# Reading a nanobody's interface with a cupin domain, mutant by mutant

The nanobody studied here covers a patch of loops and adjoining strands on a cupin type-1 domain-containing protein from Polyporaceae. On this surface, two leucines, a tyrosine and a proline offer hydrophobic contacts, while two glutamates carry negative charge. All structures and binding outcomes described here are computed, not measured.

Target sequence: MLTQALKQLALAAFVAFAALPTSAKDALQVTAIVGKDMKSTVECWTLDQEYMNVRGMKIQHIGDLTKATYTEMPSDKDFEQGLYTAPNLQFFVIIEGNATITFPTSDEILHVKQGLLYAATDNAATSELGHITVVRAGSRILQLPFKDGVIPEHTSIPGECGKAASQPVRDEL

Starting nanobody: QVQLVESGGGLVQAGGSLRLSCAASGSLADANHVGWYRQAPGKQRELVAAITKSGRTYYADSVKGRFTLSRDNAKNTVYLQMNSLKPEDTAVYYCNVAKDLSYWGQGTQVTVSS

Computed backbone of the complex, before any changes:
């Protein structure tokens, strides 16, 4: 009787073991607006820290989010933020709606899609001009600042995630 | 909350000059960006000129060498000096101040006749 109960506890431990991380090969990719050489541009980040795939559920820890904000944009017309450097190093998600981000220093255009995780790190220390933002009327936005302004570990490649490398940048370095 | 009032627009012949002014109801010293945009009929609003918090200036390629952005922090006023005006400069010009949020003026019409 008692030895069978211990056997049941050991089986429960094996079930918990099945939830352990399997691989970083499917790690979350995040399109990020970054400051590079004092200019804002787009990169594709791969976040692979604390990544798990549990029976097809792709679970990525994205850090502590103690100062998150939820914003409902005015519904009467598109919201023109204009030229702006990121005041916070953050992730963001457009829960509903979309936005367009353009850059005064290049021909890049980022169409921010509903439901995807993005990052913005082009603050005044890393980008002189920032980026230009227009948000579709009635959009709903979740903003997720990094704890203590610490950028999550990542690898990066130029350009938006899921696209081939863009045409060469037009600016002279 | 910042209120912005533009002035100095009007009708001018090509090659002429105008000076736009933007009076702000609050301090401009802590703004992320201060500048001017323009919007022609049927087109998107475009950045014309900006001054950053660090004091660096930006000009769109279409206006470089012709337009000069300045500010007077004592008067909380931003100026756009527009020289050698062309018909394609015809637009509503908007003052913009970016702090935590962006603030916009109501716009002033600039019309450049050929």
């Amino acid at each position: 009787m008692l030895t069978q109960a211990l056997k049941q506890l050991a089986l429960a431990a094996f079930v918990a073991f099945a939830a352990l991380p399997t691989s970083a090969k499917d790690a979350l990719q995040v399109t990020a607006i970054v400051g590079k050489d004092m200019k804002s541009t787009v990169e594709c980040w791969t976040l692979d820290q604390e990544y798990m795939n549990v029976r097809g559920m792709k679970i990525q820890h994205i850090g502590d989010l103690t100062k998150a904000t939820y914003t409902e944009m005015p519904s009467d017309k598109d919201f023109e933020q204009g030229l702006y450097t990121a005041p916070n190093l953050q992730f963001f998600v457009i829960i509903e709606g979309n936005a367009t981000i353009t850059f005064p220093t290049s021909d890049e255009i980022l169409h921010v899609k509903q439901g995807l995780l993005y990052a913005a790190t082009d603050n005044a220390a890393t980008s002189e001009l920032g980026h230009i933002t227009v948000v579709r009327a009635g959009s709903r936005i979740l903003q997720l600042p990094f704890k203590d302004g610490v950028i999550p570990e990542h690898t990066s490649i130029p350009g938006e995630c899921g696209k081939a490398a863009s045409q060469p940048v037009r600016d002279e370095l | 909350q910042v209120q912005l009032v533009e002035s100095g627009g009007g009708l001018v012949q090509a090659g002429g000059s105008l000076r736009l002014s933007c009076a702000a109801s609050g301090s401009l010293a802590d703004a992320n960006h201060v500048g001017w945009y323009r919007q022609a009929p049927g087109k998107q609003r475009e950045l014309v000129a900006a001054i950053t918090k660090s004091g660096r200036t930006y000009y769109a390629d279409s206006v470089k060498g012709r337009f000069t952005l300045s500010r007077d922090n004592a008067k909380n006023t931003v100026y756009l000096q527009m020289n050698s005006l062309k018909p394609e400069d015809t637009a509503v010009y908007y003052c913009n101040v970016a702090k935590d949020l962006s603030y916009w003026g109501q716009g002033t019409q600039v019309t450049v006749s050929s």

Residues are numbered sequentially along each chain, not by an antibody scheme. At the start, the binder's CDR1 meets target Leu83, Tyr84, Thr85 and Leu129. CDR2 covers target Pro104, Glu128 and Leu129, and CDR3 lies against target Gln81 and Tyr84. The framework also takes part, contacting target Glu80, Gly82 and Leu83.

Each mutant is built on, and compared with, the parent sequence: the best design up to that point.

## 1. S102L

S102L is predicted to be strongly affinity-lowering. In CDR3, Ser102 hydrogen-bonds to both the backbone and side chain of target Gln81. With leucine there is no reliable model of the complex, perhaps because this close approach suits a small side chain.

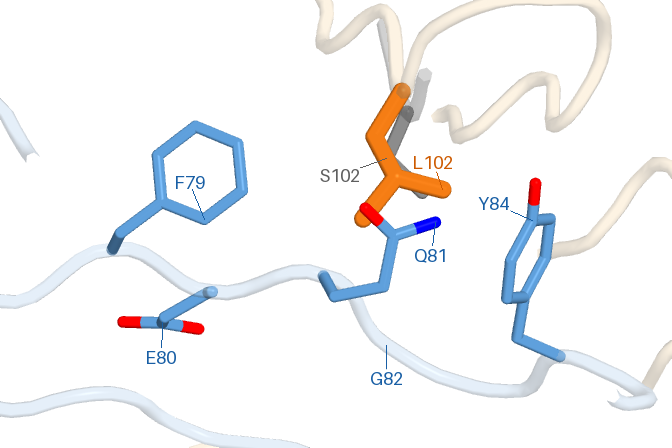
S102L laid onto the parent's pose, with the old side chain gray, the new one orange, and target residues including Gln81 and Tyr84 blue. In every panel, a dashed line is a polar contact in that particular model; the text follows the consensus of the predictions, so the two can differ.

## 2. Y58I, A98V and L101N

The sequence containing Y58I, A98V and L101N is predicted to bind far more loosely. In the parent, Tyr58 rests against target Pro104 and Leu129, Ala98 meets target Tyr84, and Leu101 grazes the surface. The mutant cannot be placed with confidence, and no single mutation can be blamed.

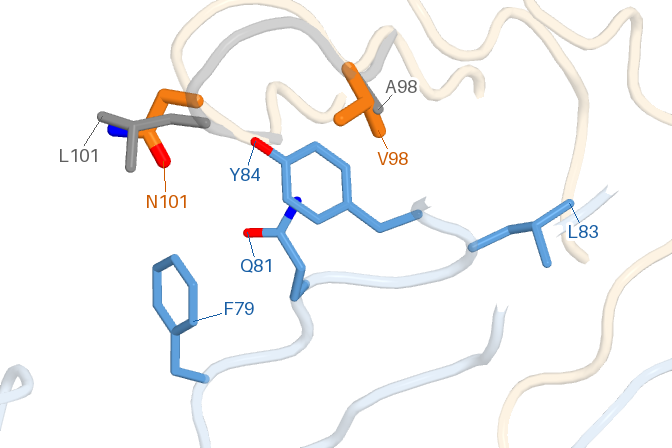
A98V and L101N on the parent's pose, near target Gln81, Leu83 and Tyr84.

## 3. T52R

The computed outcome of T52R is a large loss of binding. Thr52 in CDR2 touches target Glu128. Arginine could in principle pair with that acid, yet no convincing complex emerges, suggesting that it is too long for the site.

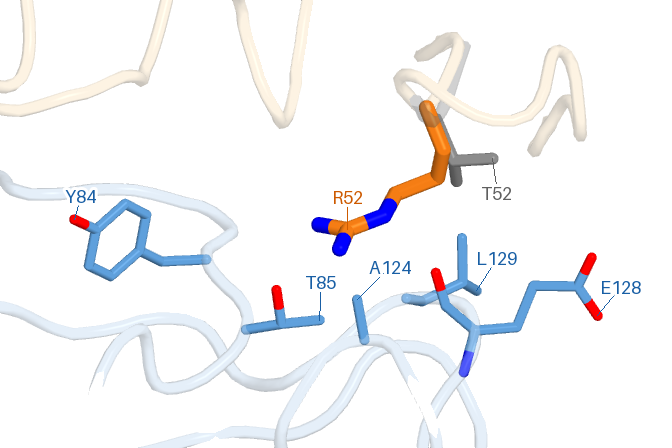
T52R on the parent's pose, near target Glu128 and Leu129.

## 4. N32L, H33V and A98S

With N32L, H33V and A98S, binding is expected to fall sharply. The CDR1 mutations remove polar side chains from Asn32, which hydrogen-bonds to target Thr85, and His33, which bonds to the backbone of target Leu129. Ser98 adds a hydroxyl near target Tyr84. Without a dependable bound structure, the cause stays unresolved.

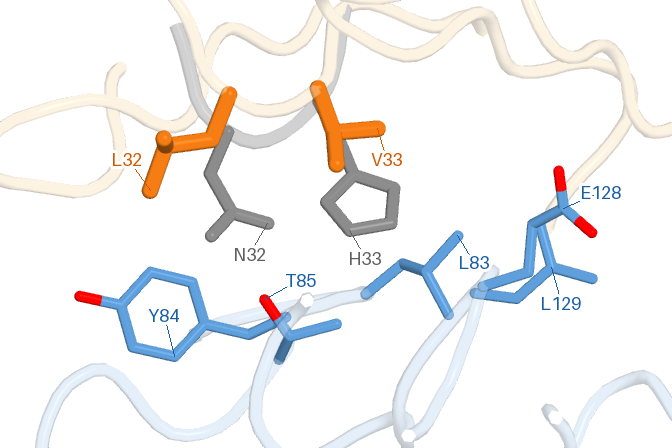
H33V and N32L on the parent's pose, near target Tyr84, Thr85 and Leu129.

## 5. S102Q

S102Q is modelled as strongly affinity-lowering. Glutamine, like serine, could hydrogen-bond to target Gln81, but the mutant has no well-defined binding mode. Polarity apparently does not make up for extra length.

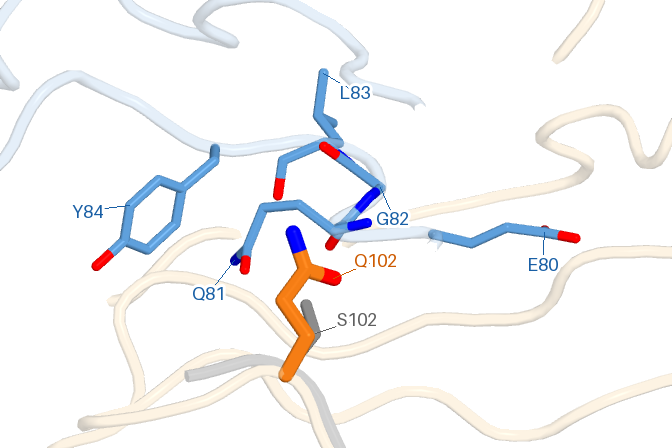
S102Q on the parent's pose, near target Gln81 and Gly82.

## 6. H33I

The sequence containing H33I is predicted to bind more tightly and becomes the parent sequence. His33 touched target Leu83 and Tyr84 and bonded to the backbone of Leu129, whereas Ile33 packs against both leucines. This hydrophobic match seems to outweigh losses elsewhere: binder Asn32 gives up its contact with target Tyr84 and a hydrogen bond to Thr85, and binder Lys99 loses its backbone bond to target Tyr84.

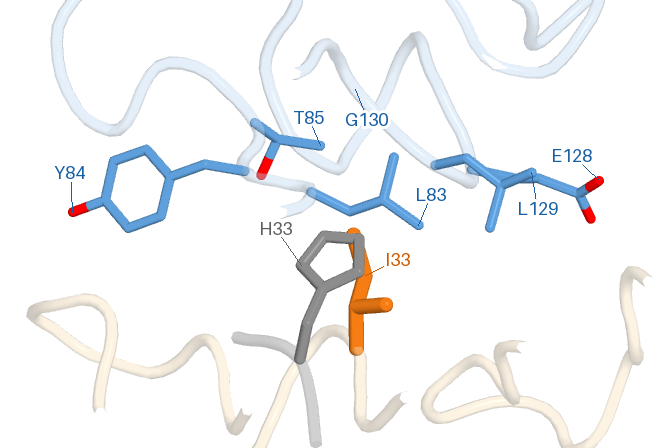
H33I beside target Leu83, Tyr84 and Leu129.

## 7. T52S

For T52S, the modelled outcome is improved binding, and the mutation is carried forward. Serine keeps the contact with target Glu128. Binder Ile33 now reaches target Tyr84, while binder Tyr58 loses its contact with target Leu129 and a hydrogen bond to the Pro104 backbone. Removing a methyl group may let the loops settle differently.

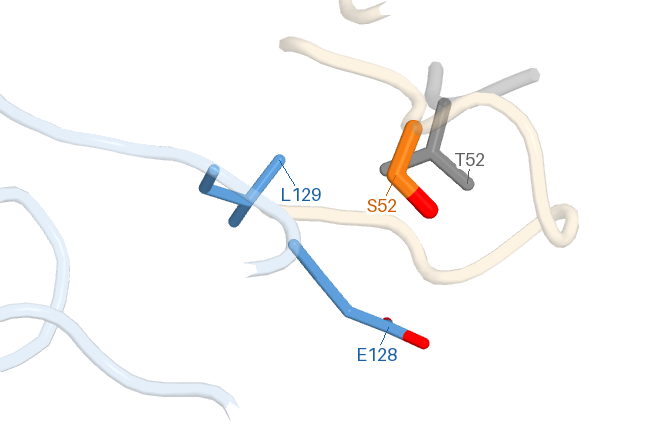
T52S beside target Glu128 and Leu129.

## 8. N32Y, I33L and Y58I

Once N32Y, I33L and Y58I are introduced, binding is expected to decrease. Tyr32 gains packing against target Ala124, and Ile58 against target Leu129. Target Tyr84 loses binder residue 33 but picks up binder Ala98 and Ser102, and framework Leu47 leaves target Ile132. These mixed changes do not clearly explain the decline.

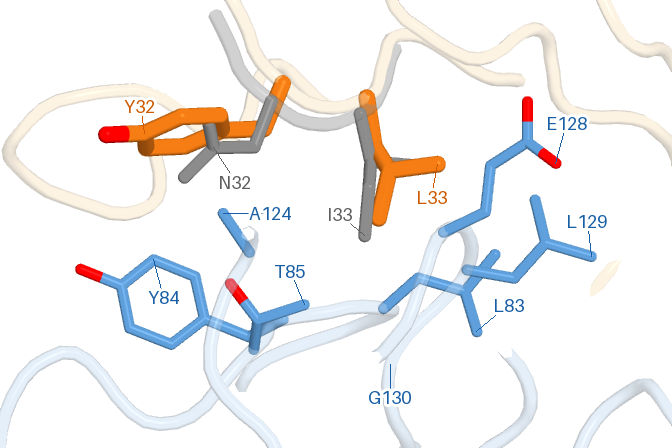
I33L and N32Y beside target Leu83, Ala124 and Leu129.

## 9. S102L

In the current parent sequence, S102L is again predicted to be strongly affinity-lowering. Leucine touches target Gln81, Gly82 and Tyr84, but serine's hydrogen bond disappears, as does the bond from binder Trp104 to the backbone of target Glu80. The added bulk may disturb the neighbouring framework contact.

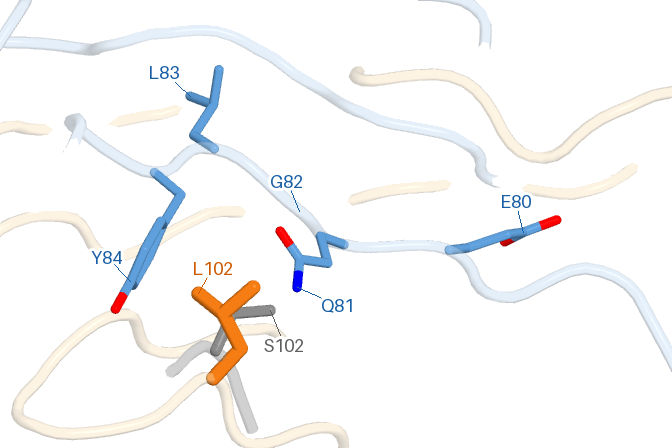
S102L beside target Glu80, Gln81, Gly82 and Tyr84.

## 10. S102T

The S102T sequence is predicted to bind about as tightly as the parent sequence, which is retained. Threonine keeps the hydrogen bond to the backbone of target Gln81 and adds contact with Tyr84. One extra methyl group appears to fit.

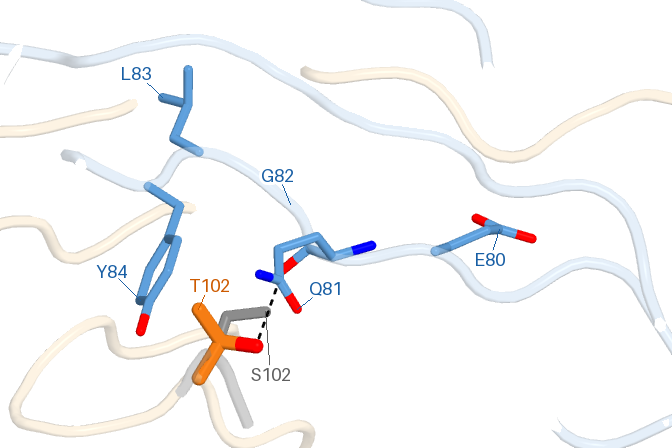
S102T beside target Gln81 and Tyr84.

## 11. I33T, A50L and S54D

The computed result of I33T, A50L and S54D is a large loss of binding, with no trustworthy bound structure. Each mutation is a plausible cause. Thr33 brings polarity to target Leu83 and Leu129, Leu50 adds bulk near the same pair, and Asp54 puts a negative charge where serine hydrogen-bonded to target Glu128.

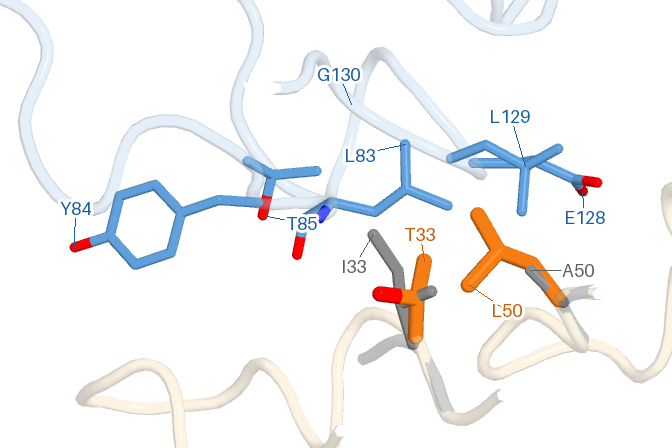
I33T and A50L on the parent's pose, near target Leu83 and Leu129.

## 12. I51L

With I51L, binding is expected to stay about level, so the parent sequence stands. Either side chain at this CDR2 position only brushes target Leu129. Binder Ser102 loses its bond to the backbone of target Gln81, which suggests that this bond is dispensable.

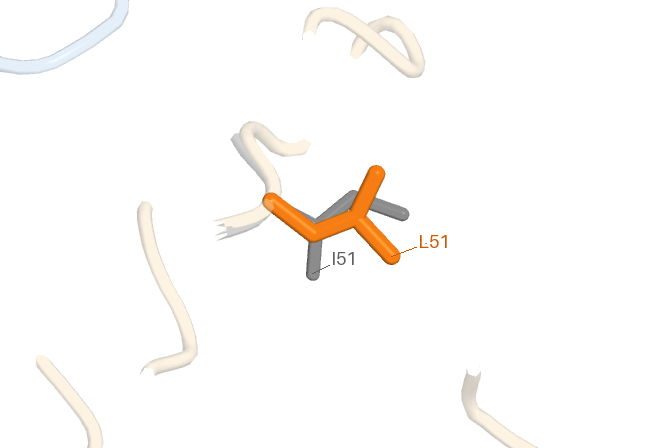
I51L, with no target residue near enough to draw.

## 13. S102R

S102R is computed to be strongly affinity-lowering. Arginine replaces the compact serine against target Gln81, and no credible complex results. As with leucine and glutamine, size is the likely problem.

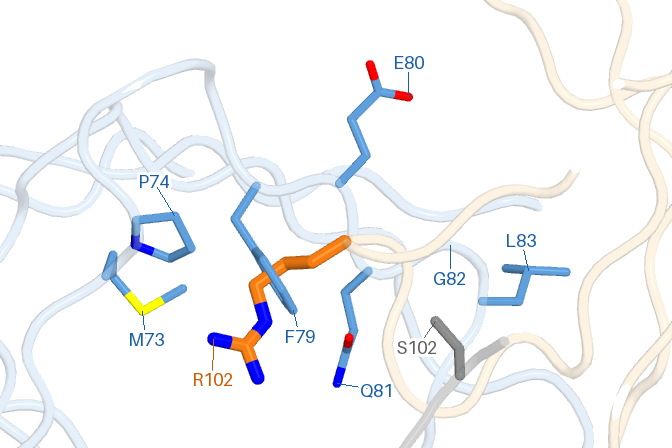
S102R on the parent's pose, near target Phe79, Glu80 and Gln81.

## 14. A50L, I51L and L101I

The sequence containing A50L, I51L and L101I is predicted to bind much more loosely. The original residues only skim target Leu83, Tyr84 or Leu129, yet the mutant's placement becomes uncertain. I51L alone was tolerated and both mutants carrying A50L fare badly, so crowding at binder position 50 is plausible but unproven.

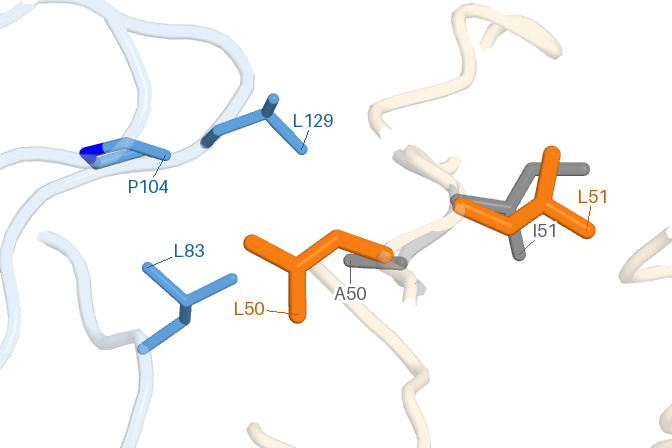
A50L and I51L on the parent's pose, near target Leu83, Pro104 and Leu129.

## 15. A98V

The predicted effect of A98V is a large loss of binding. Valine presses against target Tyr84, which alanine only grazed, and binder Tyr58 regains target Leu129. However, binder Ile33 and Ser102 lose packing against target Tyr84 and Gln81 respectively, and binder Trp104 loses its bond to target Glu80. The branched side chain may act as a wedge.

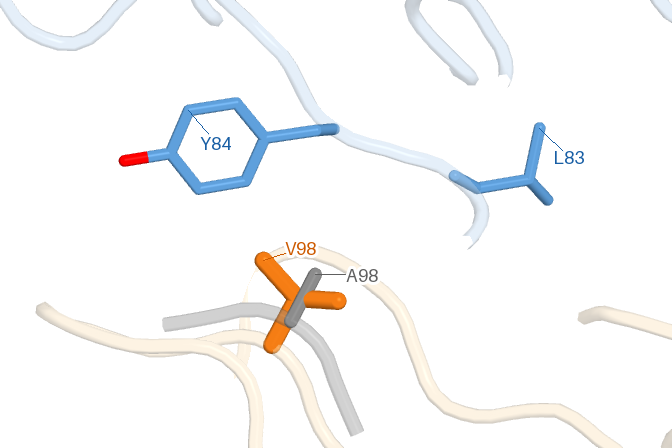
A98V beside target Leu83 and Tyr84.

## 16. N32L, R56V and L101F

With N32L, R56V and L101F, binding is expected to increase, and all three enter the parent sequence. Leu32 packs against target Ala124, which asparagine scarcely reached. Val56 keeps the contact with target Glu128, and Phe101 remains peripheral. Binder Ala98 settles onto target Tyr84, while binder Ser102 loses its bond to target Gln81. The nonpolar contact at position 32 may help, but its share is not isolated.

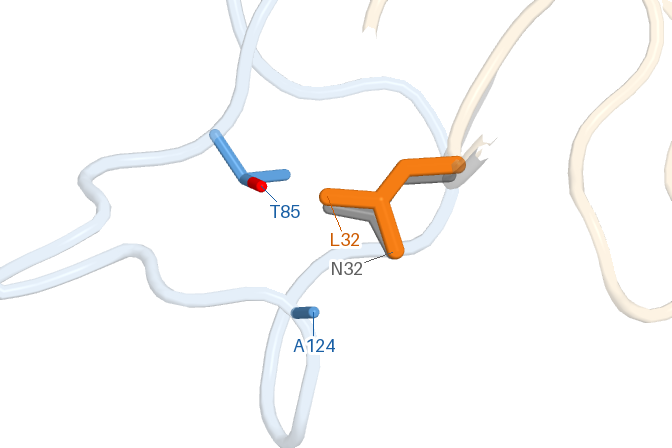
N32L beside target Thr85 and Ala124.

## 17. I33V

I33V is predicted to be roughly affinity-preserving and is not carried forward. Valine contacts target Leu83 and Leu129 as isoleucine does, so the shorter branched side chain seems sufficient.

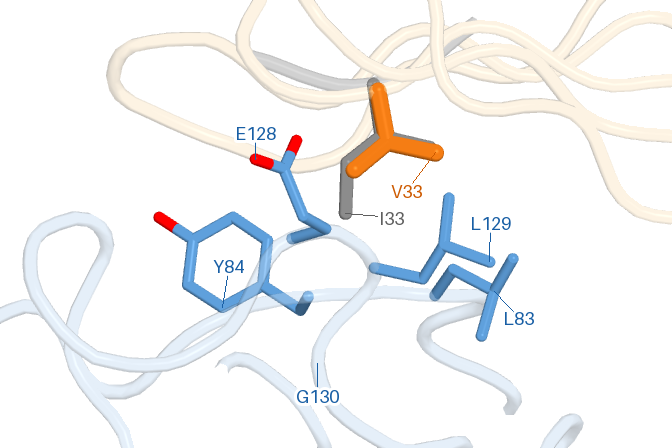
I33V beside target Leu83 and Leu129.

## The best design and what the target favors

The best design is mutant 16, which combines N32L, H33I, T52S, R56V and L101F. It is predicted to bind far better than the starting nanobody, with a confidently modelled interface.

Final sequence: QVQLVESGGGLVQAGGSLRLSCAASGSLADALIVGWYRQAPGKQRELVAAISKSGVTYYADSVKGRFTLSRDNAKNTVYLQMNSLKPEDTAVYYCNVAKDFSYWGQGTQVTVSS

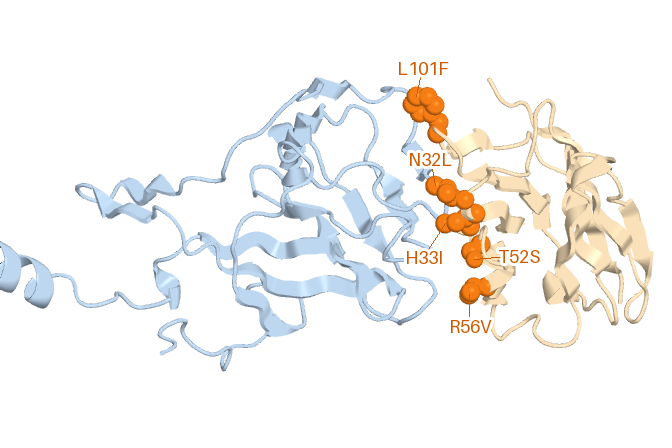
The final complex, with the target pale blue, the binder pale orange and the mutated side chains as orange spheres.

The predictions favor a branched hydrophobic residue, isoleucine or valine, at binder position 33 against target Leu83 and Leu129. Beside target Glu128 they favor serine at binder position 52, which joins Ser54 in hydrogen-bonding to the acid. Binder Leu32, Val56 and Phe101 are supported only as a set.

Unchanged binder residues carry much of the remaining interface. Arg45 forms a salt bridge with target Glu80, and Tyr37 and Trp104 hydrogen-bond to the target's backbone. Leu47 covers target Leu83 and Ile132, Tyr58 meets target Pro104, and the Asp100 backbone bonds to target Tyr84.

In CDR3, the predictions favor small side chains: alanine at 98, and serine or threonine at 102. They disfavor valine at 98, longer residues at 102, arginine at 52 and, less certainly, leucine at 50. At these close approaches, a larger side chain can add contacts of its own while lowering predicted binding overall.